Engineer: The target is a DUF5666 domain-containing protein: MTLATVPAQAAAVSLLLPQTRTGTVQSVRPVDIHGDRYLDLAVSLDDPGSAPVVGRVGAMECPPDLKPGDRVSLRFTMGVITSVSRA

The starting nanobody, numbered sequentially along its chain, is: QVQLQESGGGLVQPGGSLRLSCAASGFTFSDYYMYWVRQAPEKGLEWVSTISYDGGDTYYKDSVKGRFTVSRDNAKNTLYLQMNSLKPEDAAQYYCAKQPDIHGYYGIEILSRGQGTQVTVSS

The two are predicted to dock like this:
Amino acid sequence: MTLATVPAQAAAVSLLLPQTRTGTVQSVRPVDIHGDRYLDLAVSLDDPGSAPVVGRVGAMECPPDLKPGDRVSLRFTMGVITSVSRA
Amino acid sequence: QVQLQESGGGLVQPGGSLRLSCAASGFTFSDYYMYWVRQAPEKGLEWVSTISYDGGDTYYKDSVKGRFTVSRDNAKNTLYLQMNSLKPEDAAQYYCAKQPDIHGYYGIEILSRGQGTQVTVSS
Repeated sequence: MTLATVPAQAAAVSLLLPQTRTGTVQSVRPVDIHGDRYLDLAVSLDDPGSAPVVGRVGAMECPPDLKPGDRVSLRFTMGVITSVSRA
Repeated sequence: QVQLQESGGGLVQPGGSLRLSCAASGFTFSDYYMYWVRQAPEKGLEWVSTISYDGGDTYYKDSVKGRFTVSRDNAKNTLYLQMNSLKPEDAAQYYCAKQPDIHGYYGIEILSRGQGTQVTVSS
């Protein structure tokens, strides 16, 4: 009850499948929350018509020194970014 | 408990303007990216706009760039969408949505959102 659930049947089920998408970093913003380090990323995906992905990712799940313009590969599980690597 | 309440929808003619508001409570508003999404009848949810914590970065679906402006007032816990030059294809139920507490997202369907406010565009 503390988190939103994804309605698997009403949405295209392919959005929930484990996926890898590539794109270009638009912004990187370091964030500390209660001592844990995160990066807030905005990434323009290569897929035509896709909204930019904006998400908070643990700093340890990202390559060091990400900056705007960097090419990245984003891994999604259940709609959530689980890792970021350089493309 | 997260609460989001959209308002400001209505009936306008093509080319008209509306300003939507979203009142937020139950969470620290200034810690989260906020979204506008919309849904037309018999269509899926569609991303419209995203705004960063302090309003410093804004993002728009291509078809609304230059016509819509997202903004926020963190002192009032309120998100806004100024919609100008409205077209019939903009008619939809509009929702504000909060960045979830879990890390990273693909797909807007998992966002916490309010009840929505209806925008109707007709001559």

All structures and binding effects here are computed rather than measured.

The binder's H103, in CDR3, rests against target Y38 and R56. Is H103→M predicted to strengthen or weaken binding?

Analyst: Predicted to weaken it. The mutant has no reliable pose to show why, and the starting design remains our template.

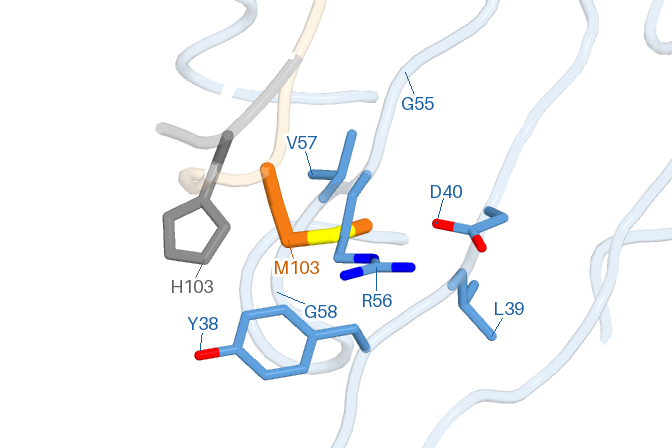
H103→M on the template's pose near target Y38 and R56, with the old side chain gray, the new one orange and target residues blue. Each close-up shows one of several predicted models, with close polar atoms joined by dashes; the text goes by what most predictions agree on, which may be fewer bonds.

Engineer: Binder D101 makes no lasting target contact. Is complex formation favoured or disfavoured by D101→R?

Analyst: Disfavoured, in the prediction, with no clear placement. Reversing the charge may disturb CDR3 itself.

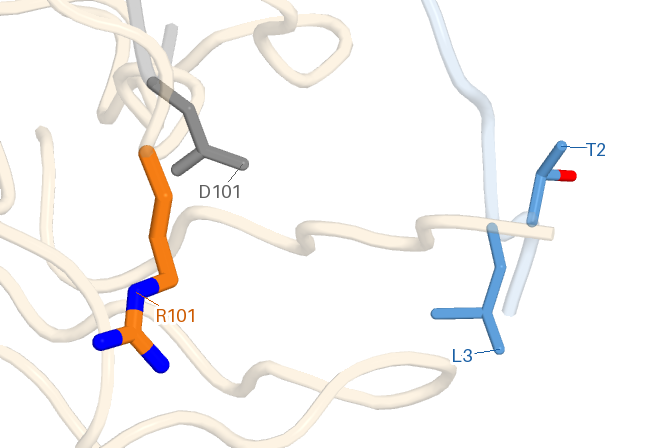
D101→R near target T2 and L3.

Engineer: Binder D57 grazes target S27, D101 has no steady partner, and Y105 brushes target V54, G55, G79 and V80. In which direction does D57→L/D101→L/Y105→L push binding?

Analyst: Downward, as modelled. The pose is uncertain, and no single leucine can be blamed.

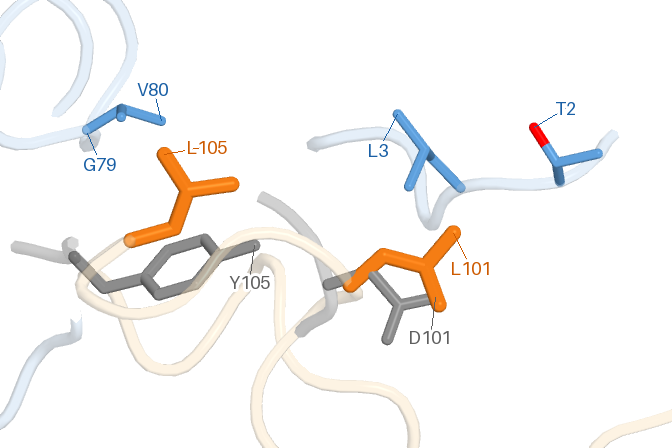
D101→L/Y105→L on the template's pose, with target T2, L3, G79 and V80.

Engineer: I'm considering Y105→R alone at that lightly touching position. Does it bind better or worse than the template?

Analyst: Worse; predicted binding drops and no dependable pose emerges. A charge may sit poorly beside the target's valines.

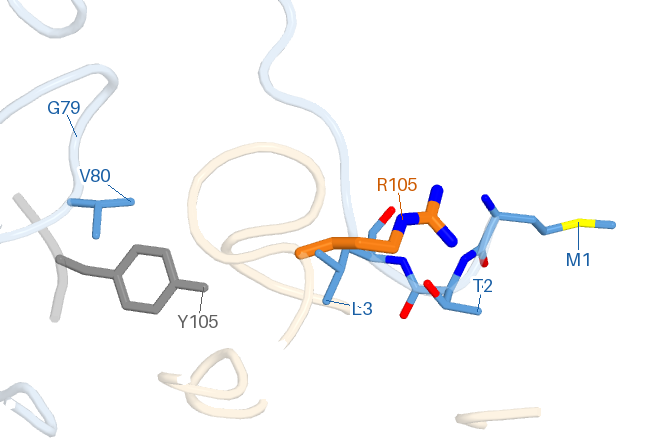
Y105→R on the template's pose, near target L3, G79 and V80.

Engineer: Binder D31, in CDR1, has no consistent target contact. Tell me whether D31→T affects binding.

Analyst: It seems to: computed binding weakens and the placement becomes unsure. The contacts don't explain this.

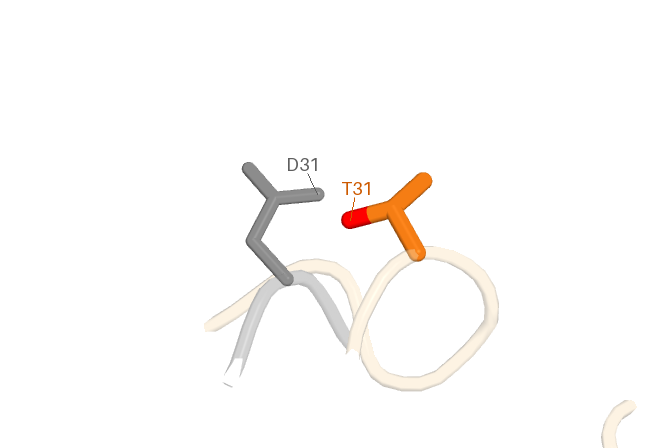
D31→T, with no target residue close enough to draw.

Engineer: Binder D54 skims target R29, and binder I110 has no steady partner. Binder Y106 lies against target L15, V53 and F76, with a backbone hydrogen bond to G79. Is D54→Q/Y106→M/I110→Y a weaker or stronger partner?

Analyst: Weaker, the prediction suggests, with no settled pose. Losing the well-packed ring at 106 could matter, but the three replacements aren't separated.

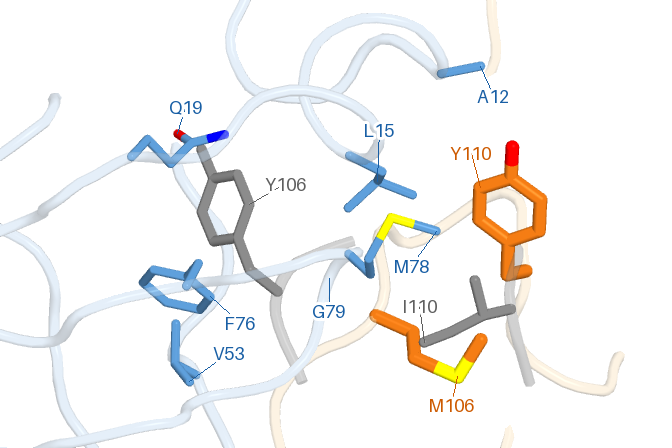
Y106→M/I110→Y with target L15, V53, F76 and G79.

Engineer: Back to binder H103, against target Y38 and R56. Is H103→G predicted to strengthen or weaken binding?

Analyst: Predicted to weaken it, leaving the pose unresolved. Glycine removes the packing side chain and probably loosens the loop.

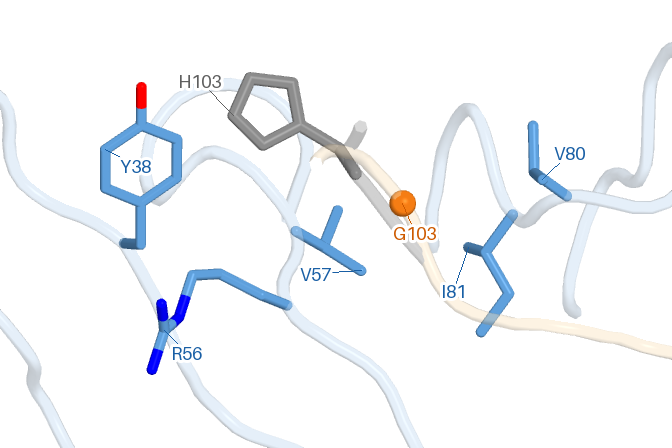
H103→G with target Y38, R56 and V80.

Engineer: Binder Y105 still only brushes the target around V54 and G79. Is complex formation favoured or disfavoured by Y105→V?

Analyst: Disfavoured, as computed, without a convincing pose. Arginine also lost here, so tyrosine's shape may matter more than simple hydrophobicity.

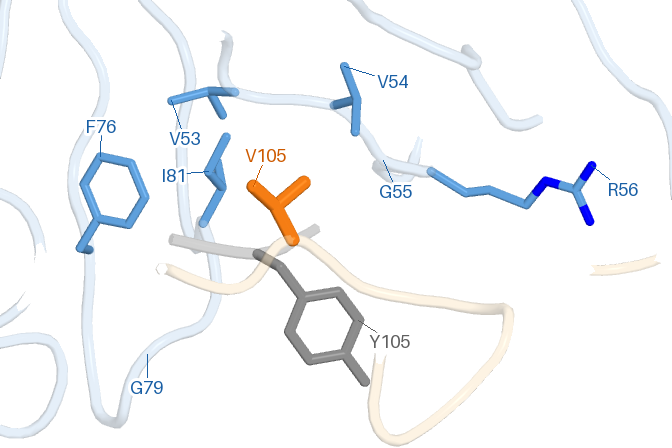
Y105→V among target V53, V54, G55 and G79.

Engineer: Binder G104 shares a backbone hydrogen bond with target R56. Which way does G104→T push binding?

Analyst: Upward, in the model, so this becomes the template. The binder shifts: T104 meets target G79, Y105 settles against target V53, and Y106 reaches target L16 while losing its backbone bond to G79. Threonine restricts the backbone more than glycine, which may steer the tyrosines toward this hydrophobic patch.

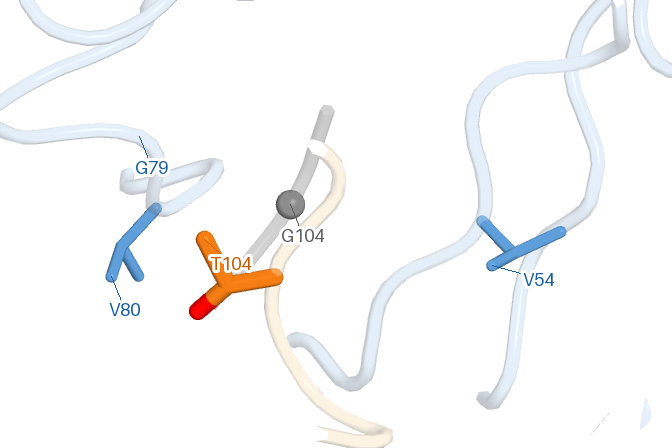
G104→T, with the old binder laid onto the new pose, near target V54, G79 and V80.

Engineer: Binder Y105 now leans on target V53. Would a Y105→T mutant bind better or worse?

Analyst: Worse; expected binding drops, and the pose is unreliable. Threonine is probably too short to stand in for the ring.

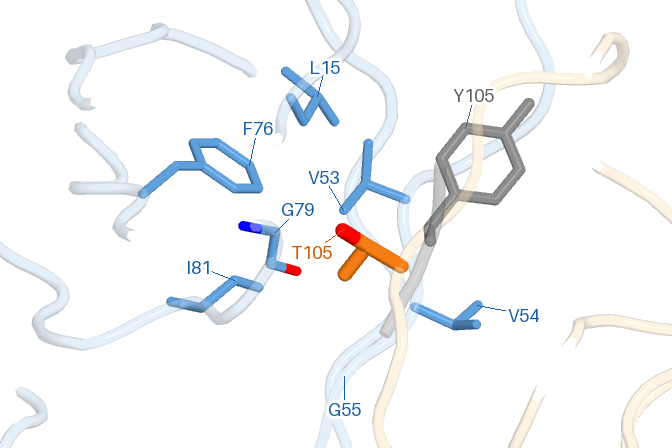
Y105→T on the template's pose, near target L15, V53 and V54.

Engineer: In this template, binder H103 presses against target R56 only. Does H103→M affect binding here?

Analyst: It seems to: predicted binding weakens sharply, with no trustworthy placement. Flexible methionine apparently cannot replace the histidine ring in the loop as it stands.

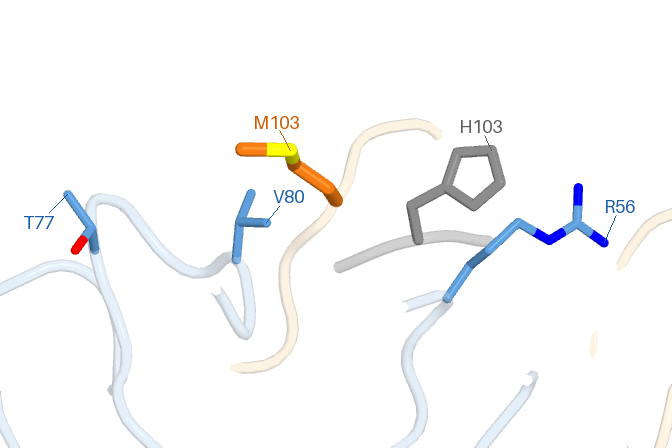
H103→M on the template's pose, with target R56, T77 and V80.

Engineer: Binder G56, in CDR2, just reaches target R29. Is G56→Q a weaker or stronger partner?

Analyst: Apparently neither, by the prediction. The pose moves, yet glutamine also only grazes R29, so it seems to add little. The template keeps glycine.

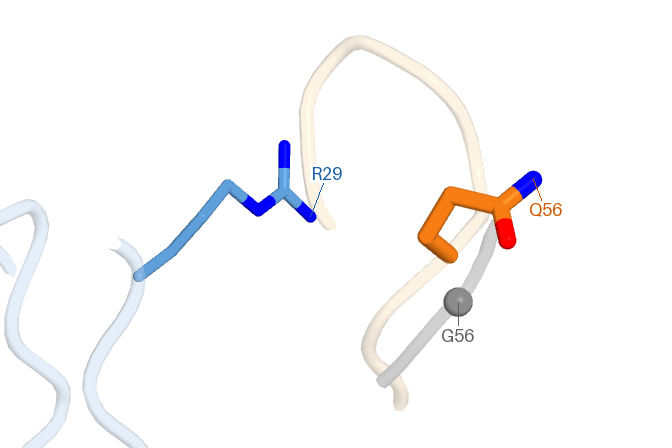
G56→Q beside target R29.

Engineer: Binder I102 and I110 lack steady target contacts, while H103 sits against target R56. Is I102→K/H103→M/I110→L predicted to strengthen or weaken binding?

Analyst: Predicted to strengthen it, and all three enter the template. M103 lies across target D40, G55 and R56, with a backbone hydrogen bond to R56. L110 meets target L16, while K102 finds no regular partner. Methionine alone lost twice, so its fit probably depends on one or both accompanying replacements, though none can be credited individually.

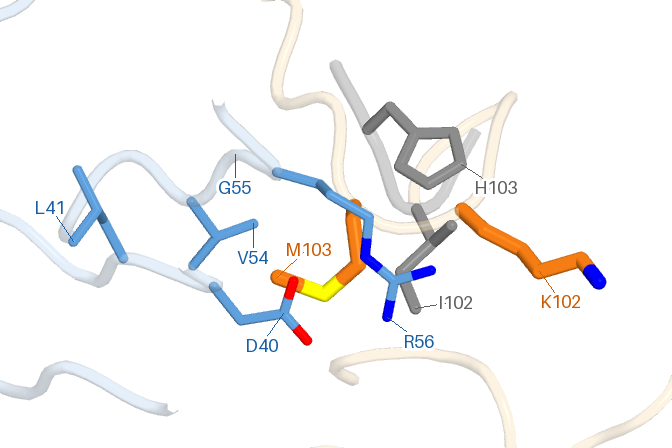
I102→K/H103→M with target D40, G55 and R56.

Engineer: Binder Y59, in CDR2, nestles against target Q26 and P52. Is complex formation favoured or disfavoured by Y59→Q?

Analyst: Strongly disfavoured, as modelled, with no credible pose. Aromatic rings stack well on proline, and glutamine likely cannot supply that broad face.

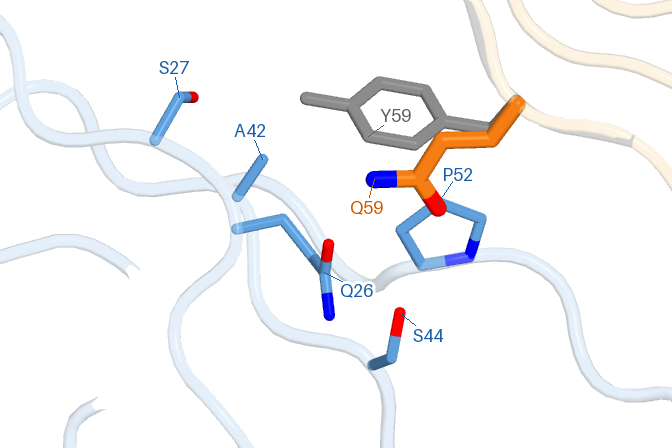
Y59→Q on the template's pose, near target Q26, S27 and P52.

Engineer: Binder Y105 now contacts target L15 and V53, and its backbone hydrogen-bonds to that of V54. In which direction does Y105→V push binding?

Analyst: Steeply downward, in the prediction. Valine only skims target V53, V54 and G79, and the backbone bond disappears. As the binder shifts, T50 gains target P52, but M103 loses target D40 and G55, and Y106 loses target L16. The tyrosine may hold its neighbours in position.

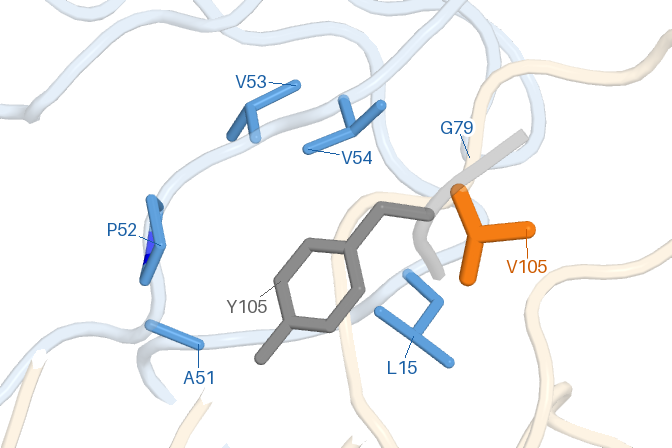
Y105→V with target L15, V53, V54 and G79.

Engineer: Y105→F keeps a ring where tyrosine meets target L15 and V53. Before I order it, does it bind better or worse than the template?

Analyst: Far worse, as computed. F105 rests on target V54 instead, without the backbone bond. The pose shifts, with binder T50 again gaining target P52 and Y106 losing target L16. Only the hydroxyl is removed, so it may help orient the ring, although no specific partner for it is evident.

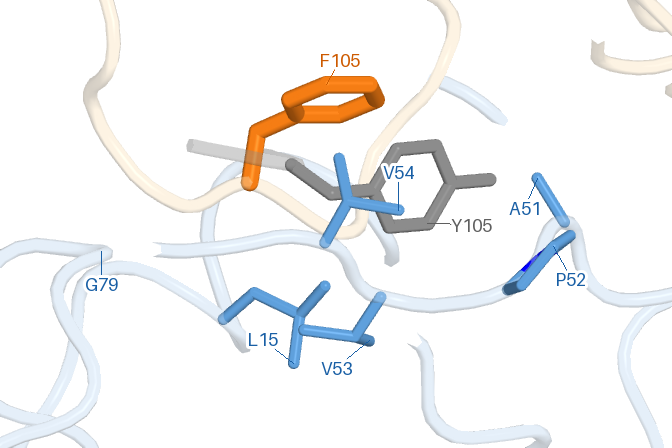
Y105→F with target L15, P52, V53 and V54.

Engineer: Binder M103 covers target D40, G55 and R56 and bonds to the R56 backbone. Tell me whether M103→G affects binding.

Analyst: It seems to: modelled binding weakens greatly, and no firm pose remains. Glycine could still make a backbone bond, so side-chain packing or loop stiffness is probably what goes missing, as when it replaced histidine.

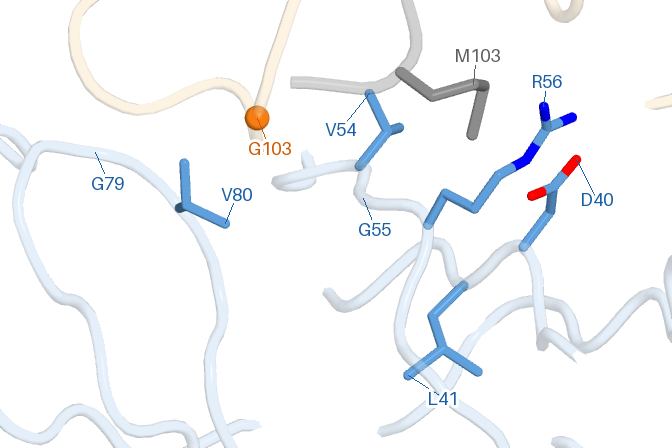
M103→G on the template's pose, near target D40, G55 and R56.

Engineer: Binder Q99, in CDR3, makes glancing contact with target V54. Is Q99→N a weaker or stronger partner?

Analyst: Much stronger, the prediction suggests, and the replacement is kept. N99 touches V54 just as lightly, so its contacts don't explain the gain. The shorter amide might suit the base of the loop better.

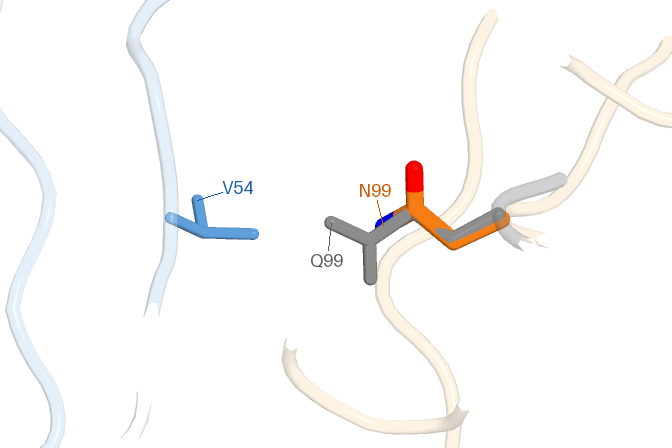
Q99→N beside target V54.

Engineer: Which design comes out best overall?

Analyst: The one carrying Q99→N/I102→K/H103→M/G104→T/I110→L, with a confidently modelled interface and far better predicted binding than the start: QVQLQESGGGLVQPGGSLRLSCAASGFTFSDYYMYWVRQAPEKGLEWVSTISYDGGDTYYKDSVKGRFTVSRDNAKNTLYLQMNSLKPEDAAQYYCAKNPDKMTYYGIELLSRGQGTQVTVSS

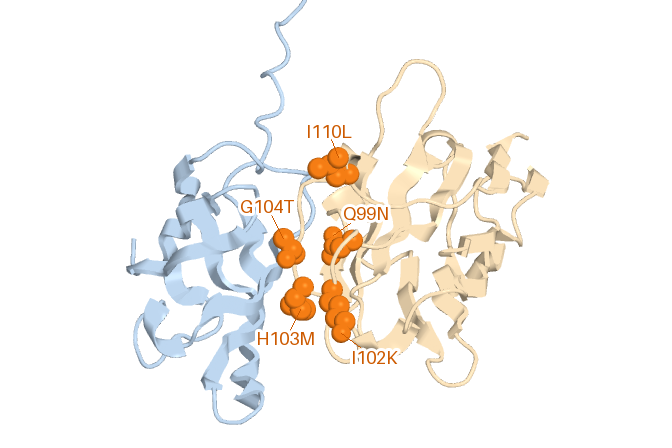
The final complex, with the target pale blue, the binder pale orange and side chains that differ from the start as orange spheres.

Engineer: What does this target want from a binder?

Analyst: The predictions favour a CDR3 that pairs with the target's strand, through backbone hydrogen bonds from binder M103 to target R56 and from binder Y105 to target V54. Hydrophobic packing surrounds these bonds: Y105 against target L15, A51 and V53, and binder Y106 and L110 against target L16. Threonine is preferred to glycine at 104, and asparagine to glutamine at 99. Methionine at 103 is favoured only in the company of K102 and L110.

Elsewhere, target R29 takes salt bridges from binder D54 and D57 and a hydrogen bond from S52, suggesting that acidic and polar groups suit it. Binder Y53 lies along that arginine and hydrogen-bonds to target D40. Binder aromatics Y33, Y35, W47 and Y59 cover target S50, A51, P52 and V54, with Y59 also hydrogen-bonding to target S27; of these, only Y59 is probed by a replacement.

The predictions favour keeping tyrosine at binder 59 and 105, where even phenylalanine at 105 falls well short. They argue against glycine at 103, and against assuming that residues without target contacts, such as binder D31 and D101, are free to change.